The target is a lamin tail domain-containing protein from a Candidatus Bathyarchaeota archaeon.

Target sequence: MTMNSYRINNPTNVTLNLMNPGSVAVALIAYHVKDSSGDQYANGNWSGPSIAPGAAISINIVIDGTAFTFHAGMYYTVEIVTLHRYFTFTIP

Starting nanobody, numbered sequentially rather than by an antibody scheme: QVQLQESGGGLVMTGGSLRLSCAVSGRSISNFAMAWFRQAPGKEREFVSGMVWNSGTTYSADSVKDRFTISRDKTKNTVYLQMNSLKPEDTAVYYCAALGLDRDSSGNKYEPTRYWGQGTQVTVSS

Co-folded model of the target and the binder:
């Protein structure tokens, strides 16, 4: 699974554009976000979508803003847990 | 910690069936994905079938989707893989895995975590 692009919509919401280049559907079940200082937000009860083989989707990564917020020019790590493995993406 | 114990492997003739079990202990896995992987000699470990524990939604590799069925029993805290119409190319060590977010050793931060069982051998003879 690869990230084609992202957009910071506001301080608590980022859209990720993801693509599944593989041959098996990918079901997204949780996400975890860290800022450069190591502050974190976890959503383990997420009813995430599935991504069919060769398909692309947009998802929203939402945080509560308590530990950190999204700002342009700052670095974040997004970790997405799926049925197969977890995937790590950086913003920017 | 989550502990996974596979059972139900063995020797079976081509066209036969086996049911693998994976007993889960240690802590709750309600927000985890459970999956079966397999590894044949000289090959990489590959995804076979998986499910989201809470919803029961399942996904299977194309090579097995018409023959293998993953299921669970919440009261026994156990995941199953029903394997039908077995072929020699299904011969492998089968591993149970649990994937999710778990607390780190300090108990304060979450991180992506995968737990593995010890594996159970499945051998399909012609």
């Amino acid at each position: 699974m690869t990230m084609n692009s992202y957009r910071i919509n506001n301080p608590t919401n980022v859209t990720l554009n993801l693509m599944n280049p593989g041959s098996v559907a990918v079901a997204l079940i949780a996400y975890h976000v860290k800022d450069s200082s190591g502050d974190q937000y976890a959503n383990g009860n997420w009813s995430g979508p599935s991504i069919a083989p060769g398909a692309a989707i947009s998802i929203n990564i939402v945080i509560d803003g308590t530990a950190f917020t999204f700002h342009a020019g700052m670095y974040y790590t997004v970790e997405i847990v799926t049925l197969h493995r977890y995937f790590t993406f950086t913003i920017p | 910690q989550v502990q996974l114990q596979e059972s139900g492997g063995g020797l079976v003739m081509t066209g036969g069936s086996l049911r693998l079990s994976c007993a889960v202990s240690g802590r709750s896995i309600s927000n985890f994905a459970m999956a079966w992987f397999r590894q044949a000699p000289g090959k990489e470990r590959e995804f076979v079938s998986g499910m989201v524990w809470n919803s029961g939604t399942t996904y299977s590799a194309d090579s097995v989707k018409d023959r293998f069925t993953i299921s669970r029993d919440k009261t026994k805290n156990t995941v199953y893989l029903q394997m039908n119409s077995l072929k020699p190319e299904d011969t492998a060590v089968y591993y149970c895995a649990a994937l999710g977010l778990d607390r780190d050793s300090s108990g304060n931060k979450y991180e992506p975590t995968r737990y593995w069982g010890q594996g159970t051998q499945v051998t399909v003879s012609s």

All structures and changes in binding described here are computed predictions, not laboratory measurements.

## Mutant 1: N31T

Asn31, in the binder's CDR1, only grazes target Ile29, Gly44 and Asn45. The predicted verdict on N31T is neutral for binding, so the starting design remains the parent sequence. Thr31 settles against target Gly44, apparently too small a gain to matter.

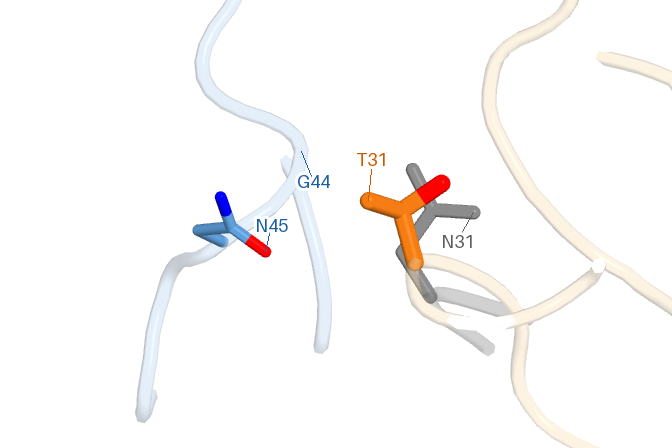
N31T beside target Gly44 and Asn45, with the old side chain gray, the new one orange and target residues blue. Dashes in these pictures mark polar contacts in a single prediction; the description keeps to bonds found in a majority of the models.

## Mutant 2: V52A/P112I

Val52 in CDR2 rests on target Ile29, and Pro112 in CDR3 on target Glu79, Val81 and Tyr86. In terms of predicted binding, V52A/P112I is on par with the parent sequence, which stays. Ile112 keeps the proline's partners, Ala52 loosens its hold on Ile29, and binder Tyr59 shifts to hydrogen-bond with the backbone of target Ala25. Small gains and losses may cancel.

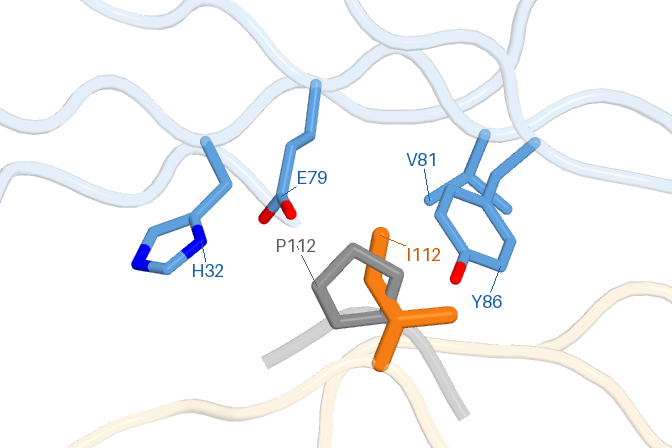
P112I among target His32, Glu79, Val81 and Tyr86.

## Mutant 3: L101I/R114W

In CDR3, Leu101 lies against the target's strand residues Ala30, His32 and Val81, while Arg114 hydrogen-bonds to the backbone of target His84. The expected effect of L101I/R114W on affinity is severely detrimental, and both changes are dropped. The binder can no longer be placed reliably. Isoleucine's earlier branch may fit the strands poorly, or tryptophan may be a poor substitute for arginine.

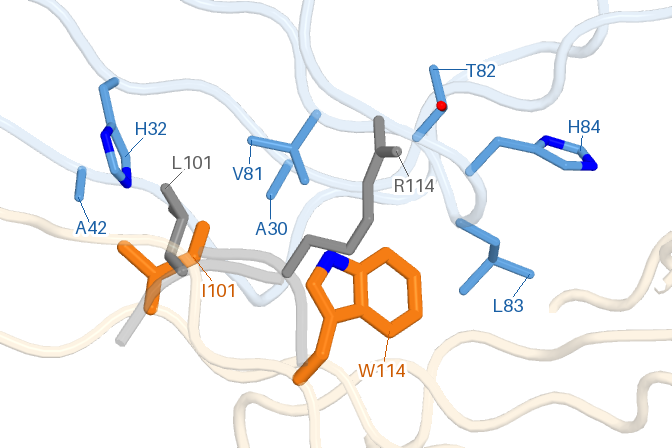
L101I/R114W with target Ala30, His32, Val81 and His84.

## Mutant 4: Y110W/T113V

Tyr110 in CDR3 makes backbone hydrogen bonds to target His32 and Gln40 and leans on Ala42; binder Thr113 has no lasting contact. Y110W/T113V is predicted to be stabilizing for binding and becomes the parent sequence. Trp110 keeps the Gln40 bond and the Ala42 contact, and now packs against His32 instead of bonding to it. The broader indole plausibly covers this patch better, though Val113, still off the interface, could help by shaping the loop.

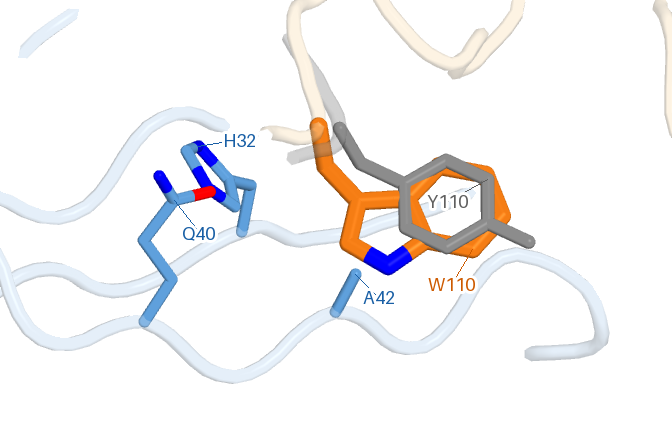
Y110W against target His32, Gln40 and Ala42.

## Mutant 5: G50E/G100R/L101I

Binder Gly50 and Gly100 brush target Leu83 and Val81 respectively, and Leu101 sits on target Ala30, His32 and Val81. For binding, G50E/G100R/L101I is predicted to be far inferior to the parent sequence and is discarded. No dependable complex emerges. Two large charged groups beside hydrophobic residues could be costly, and L101I is again a suspect.

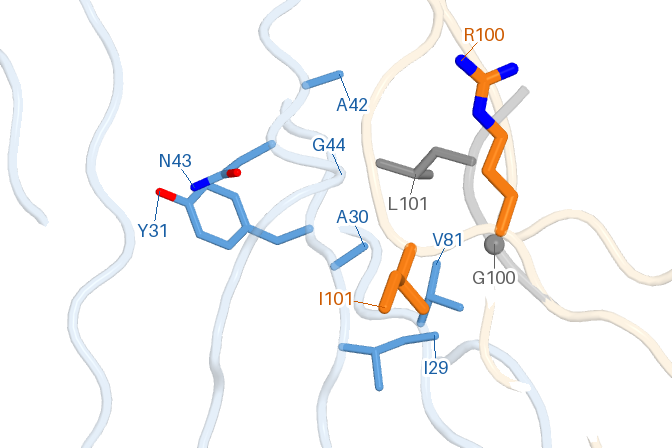
L101I and G100R laid onto the earlier design's pose, near target Ile29, Ala30 and Val81.

## Mutant 6: V52L/G100F/K109T

In the parent sequence, Val52 now only skims target Ile29 and Leu83, Gly100 skims target Val81, and Lys109 lies along target Gln40. The computed effect of V52L/G100F/K109T on affinity is strongly detrimental, so nothing is kept. Without a trustworthy pose, the contacts cannot tell us which change is responsible.

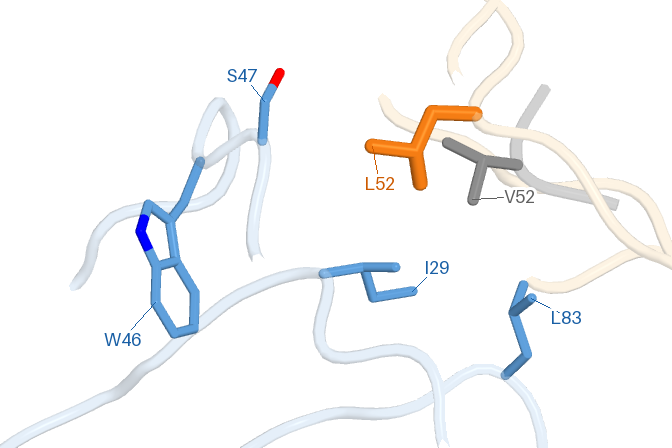
V52L near target Ile29, Trp46, Ser47 and Leu83.

## Mutant 7: L99V/L101M/P112K

These CDR3 residues all pack against the target: Leu99 on Leu83 and His84, Leu101 on Ala30, His32 and Val81, and Pro112 on Glu79 and Tyr86. The modelled verdict on L99V/L101M/P112K is heavily destabilizing for binding, and the parent sequence stands. The binder's position becomes uncertain. Reshaping so much of the loop's nonpolar face probably costs more than a lysine near target Glu79 could repay.

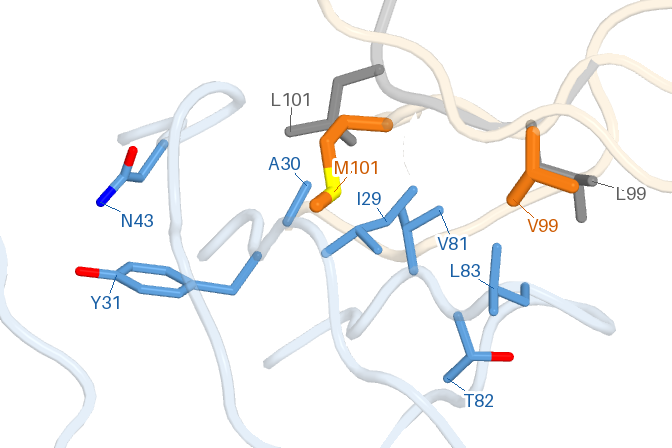
L101M and L99V superposed on the earlier design's pose, with target Ala30, Val81 and Leu83.

## Mutant 8: M51N/L99H/N108Y

Binder Met51 and Asn108 make glancing contact with target Leu83 and Gln40 respectively, while Leu99 presses on target Leu83 and His84. M51N/L99H/N108Y is expected to bind far less well than the parent sequence and is set aside. There is no reliable pose to inspect. A polar histidine against target Leu83 is a plausible cause, but the other changes may contribute.

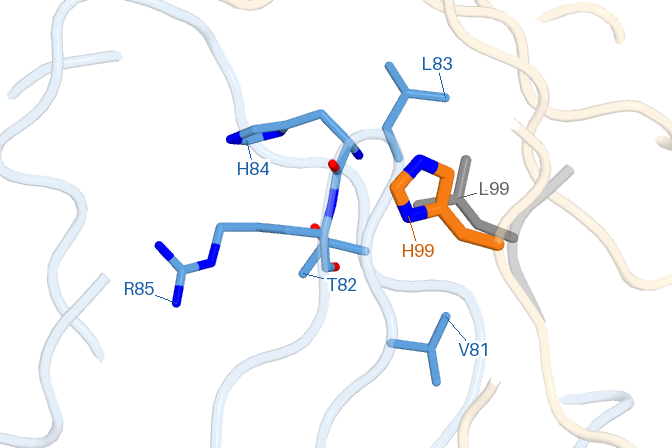
L99H beside target Leu83, His84 and Arg85.

## Mutant 9: T57N

Thr57 in CDR2 makes no consistent contact with the target. The predicted effect of T57N on affinity is beneficial, and the change enters the parent sequence. Asn57 does not engage the target either, although binder Val52 again packs against target Ile29. An indirect adjustment of CDR2 is possible; the contacts offer no direct explanation.

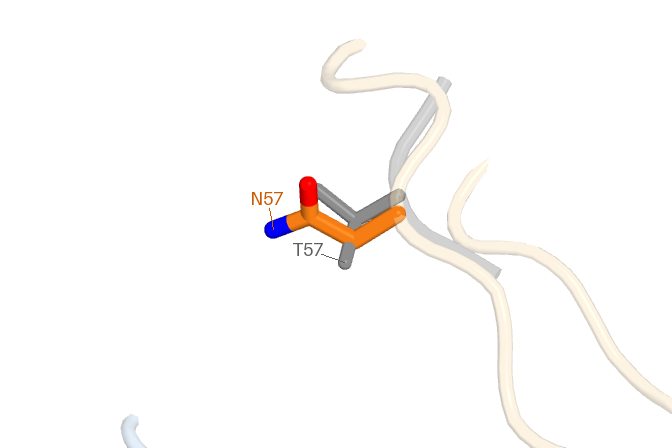
T57N, with no target residue close enough to draw.

## Mutant 10: V52I/S55T

Binder Val52 rests on target Ile29, while Ser55, in the same loop, has no steady partner. V52I/S55T is computed to be destabilizing for binding and is not retained. Ile52 still meets Ile29, Thr55 stays free, and binder Leu99 loses its contact with target Arg85. That might reflect a small shift of the binder, attributable to neither change alone.

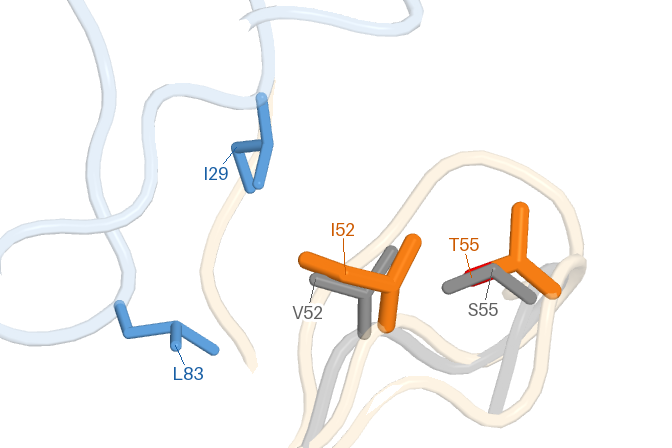
V52I/S55T with target Ile29 and Leu83.

## Mutant 11: M34V/V52I/R114I

Met34 in CDR1 just reaches target Leu83, binder Val52 contacts target Ile29, and binder Arg114 bonds to the backbone of target His84. In predicted binding, M34V/V52I/R114I is superior to the parent sequence and replaces it. Val34 has no steady contact, Ile52 spans target Ile29 and Leu83, and Ile114 trades the hydrogen bond for packing against target Tyr86. Binder Trp110 also gains a backbone bond to target His32. Added hydrophobic contact is a reasonable explanation, but V52I also appeared in the previous mutant, so its companions probably matter.

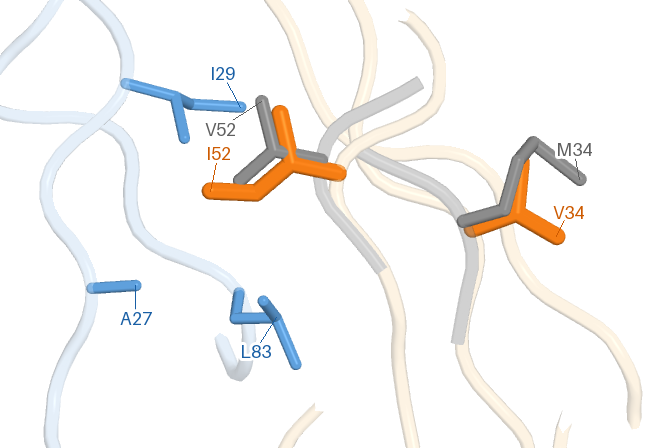
V52I and M34V near target Ala27, Ile29 and Leu83.

## Mutant 12: N31Q/Y59V/G100Y

Binder Asn31 now hydrogen-bonds to target Asn45, Tyr59 covers target Ala25, Ala27, Ser50 and Leu83, and Gly100 grazes target Val81. The expected effect of N31Q/Y59V/G100Y on affinity is beneficial, and all three changes carry forward. Gln31 lies against target Ile29 and Asn45, Val59 retains Ala25 and Leu83, and Tyr100 still only grazes Val81. Binder Leu101 gains target Ala42, while Lys109 leaves target Gln40 and Trp110 loses its bond to target His32. Tyrosine may restrict CDR3 in a way that seats Leu101 better; evidently position 100 can accept a large ring.

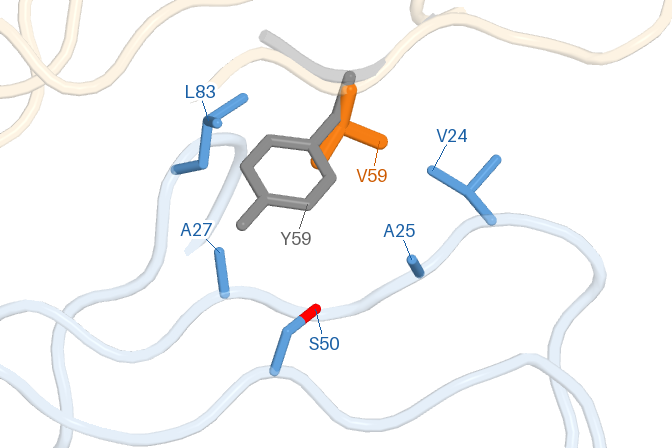
Y59V among target Ala25, Ala27, Ser50 and Leu83.

## Mutant 13: V59Y/Y100G

This mutant reverts binder Val59, which touches target Ala25 and Leu83, and Tyr100, which skims target Val81. The predicted verdict on V59Y/Y100G is destabilizing for binding, so the parent sequence holds. Tyr59 meets target Ala27 and Leu83, and the binder's lost Lys109 and Trp110 contacts return, but its Ile52 leaves target Leu83. Since Gln31 is unchanged, Val59, Tyr100 or both appear to contribute to the previous gain.

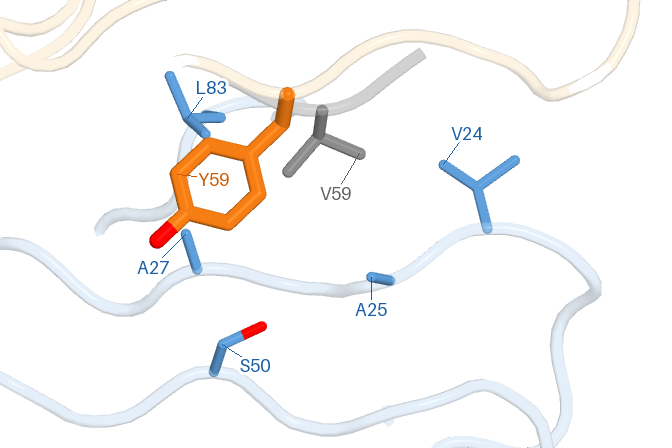
V59Y with target Ala25, Ala27, Ser50 and Leu83.

## Mutant 14: N54Q/V59A/L101P

Binder Asn54 has no stable contact, Val59 meets target Ala25 and Leu83, and Leu101 now nestles among target Ala30, His32, Ala42, Gly44 and Val81. For binding, N54Q/V59A/L101P is modelled as far inferior to the parent sequence and is dropped. No convincing arrangement is found. Proline probably both empties the leucine's site and distorts CDR3, while alanine could weaken the CDR2 packing.

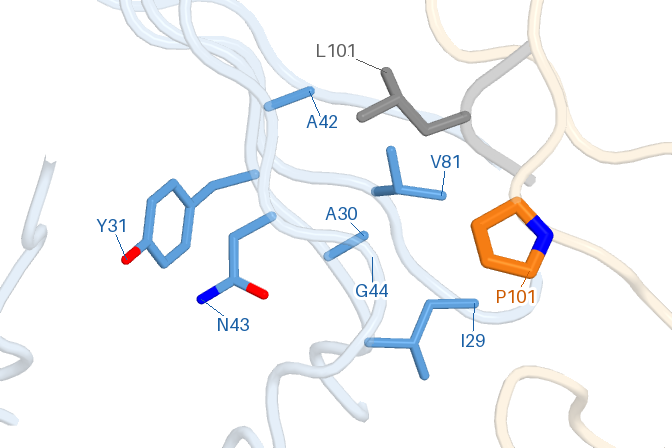
L101P near target Ala30, Ala42, Gly44 and Val81.

## Mutant 15: L101V

Here only binder Leu101 changes, in its site between target Ala30, His32, Ala42, Gly44 and Val81. The predicted effect of L101V on affinity is severely detrimental, and leucine stays. This change alone leaves the binder without a reliable pose. Valine is hydrophobic too, but shorter and branched nearer the backbone, so the site seems to need leucine's reach and shape.

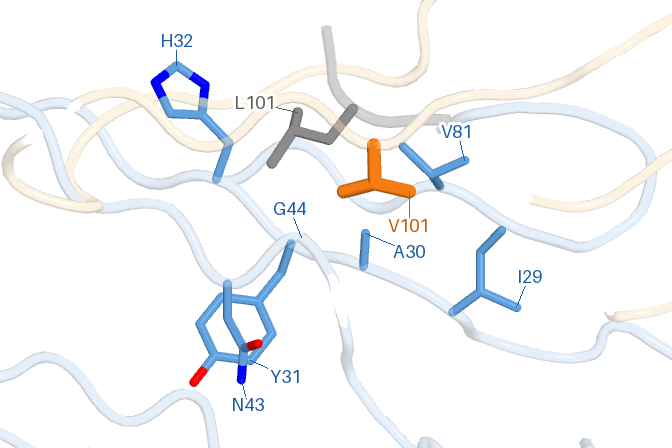
L101V laid onto the earlier design's pose, among target Ala30, His32, Gly44 and Val81.

## Mutant 16: L101F/P112L

Binder Leu101 occupies that same site, and Pro112 rests against target Glu79 and Tyr86. L101F/P112L is predicted to be strongly destabilizing for binding and is not adopted. Again the complex is too uncertain to read. Position 112 accepted isoleucine in mutant 2, so suspicion falls mainly on phenylalanine's rigid bulk, although it is not tested alone.

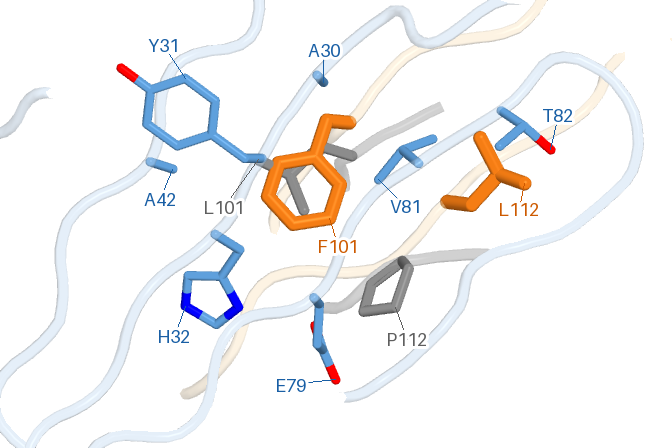
L101F/P112L with target Ala30, His32, Glu79 and Val81.

## What the target asks of a binder

The best design is mutant 12, predicted to bind far better than the start, with a confidently modelled interface. It carries N31Q/M34V/V52I/T57N/Y59V/G100Y/Y110W/T113V/R114I.

Final sequence: QVQLQESGGGLVMTGGSLRLSCAVSGRSISQFAVAWFRQAPGKEREFVSGMIWNSGNTVSADSVKDRFTISRDKTKNTVYLQMNSLKPEDTAVYYCAALYLDRDSSGNKWEPVIYWGQGTQVTVSS

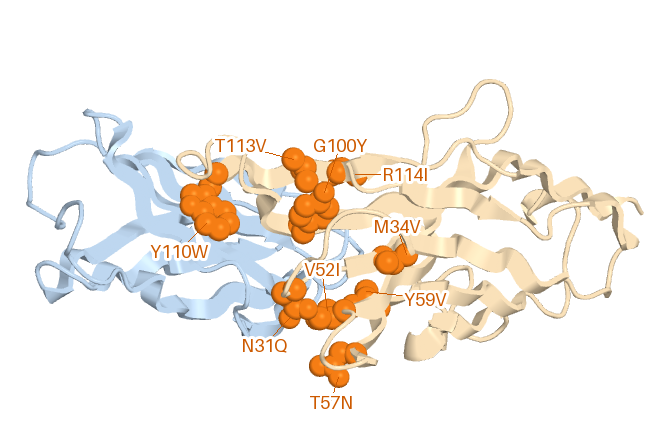
The final complex, with the target pale blue, the binder pale orange and side chains that differ from the start as orange spheres.

The predictions favor a largely hydrophobic CDR3 laid across the target's strands. The clearest preference is for leucine at binder position 101, against target Ala30, His32, Ala42, Gly44 and Val81. Every mutant that replaces it fares far worse, although only valine is tested alone. Around it, the favored binder has Trp110 over target His32 and Ala42 with a backbone bond to Gln40, and nonpolar Pro112 and Ile114 against target Tyr86.

A second patch centers on target Ile29, Leu83 and His84. The binder covers it with Leu99, Ala33 and framework Phe37 and Phe47, together with aliphatic Ile52 and Val59, and with Gln31 at the edge. Binder Asn57, and possibly Tyr100, seem to help indirectly. Apart from T57N, the retained changes arrive in groups, so their individual worth is uncertain.

Above all, the predictions argue against shortening or reshaping binder Leu101. More tentatively, they disfavor replacing Leu99 or introducing charge at binder positions 50, 100 and 112, beside the target's nonpolar surface.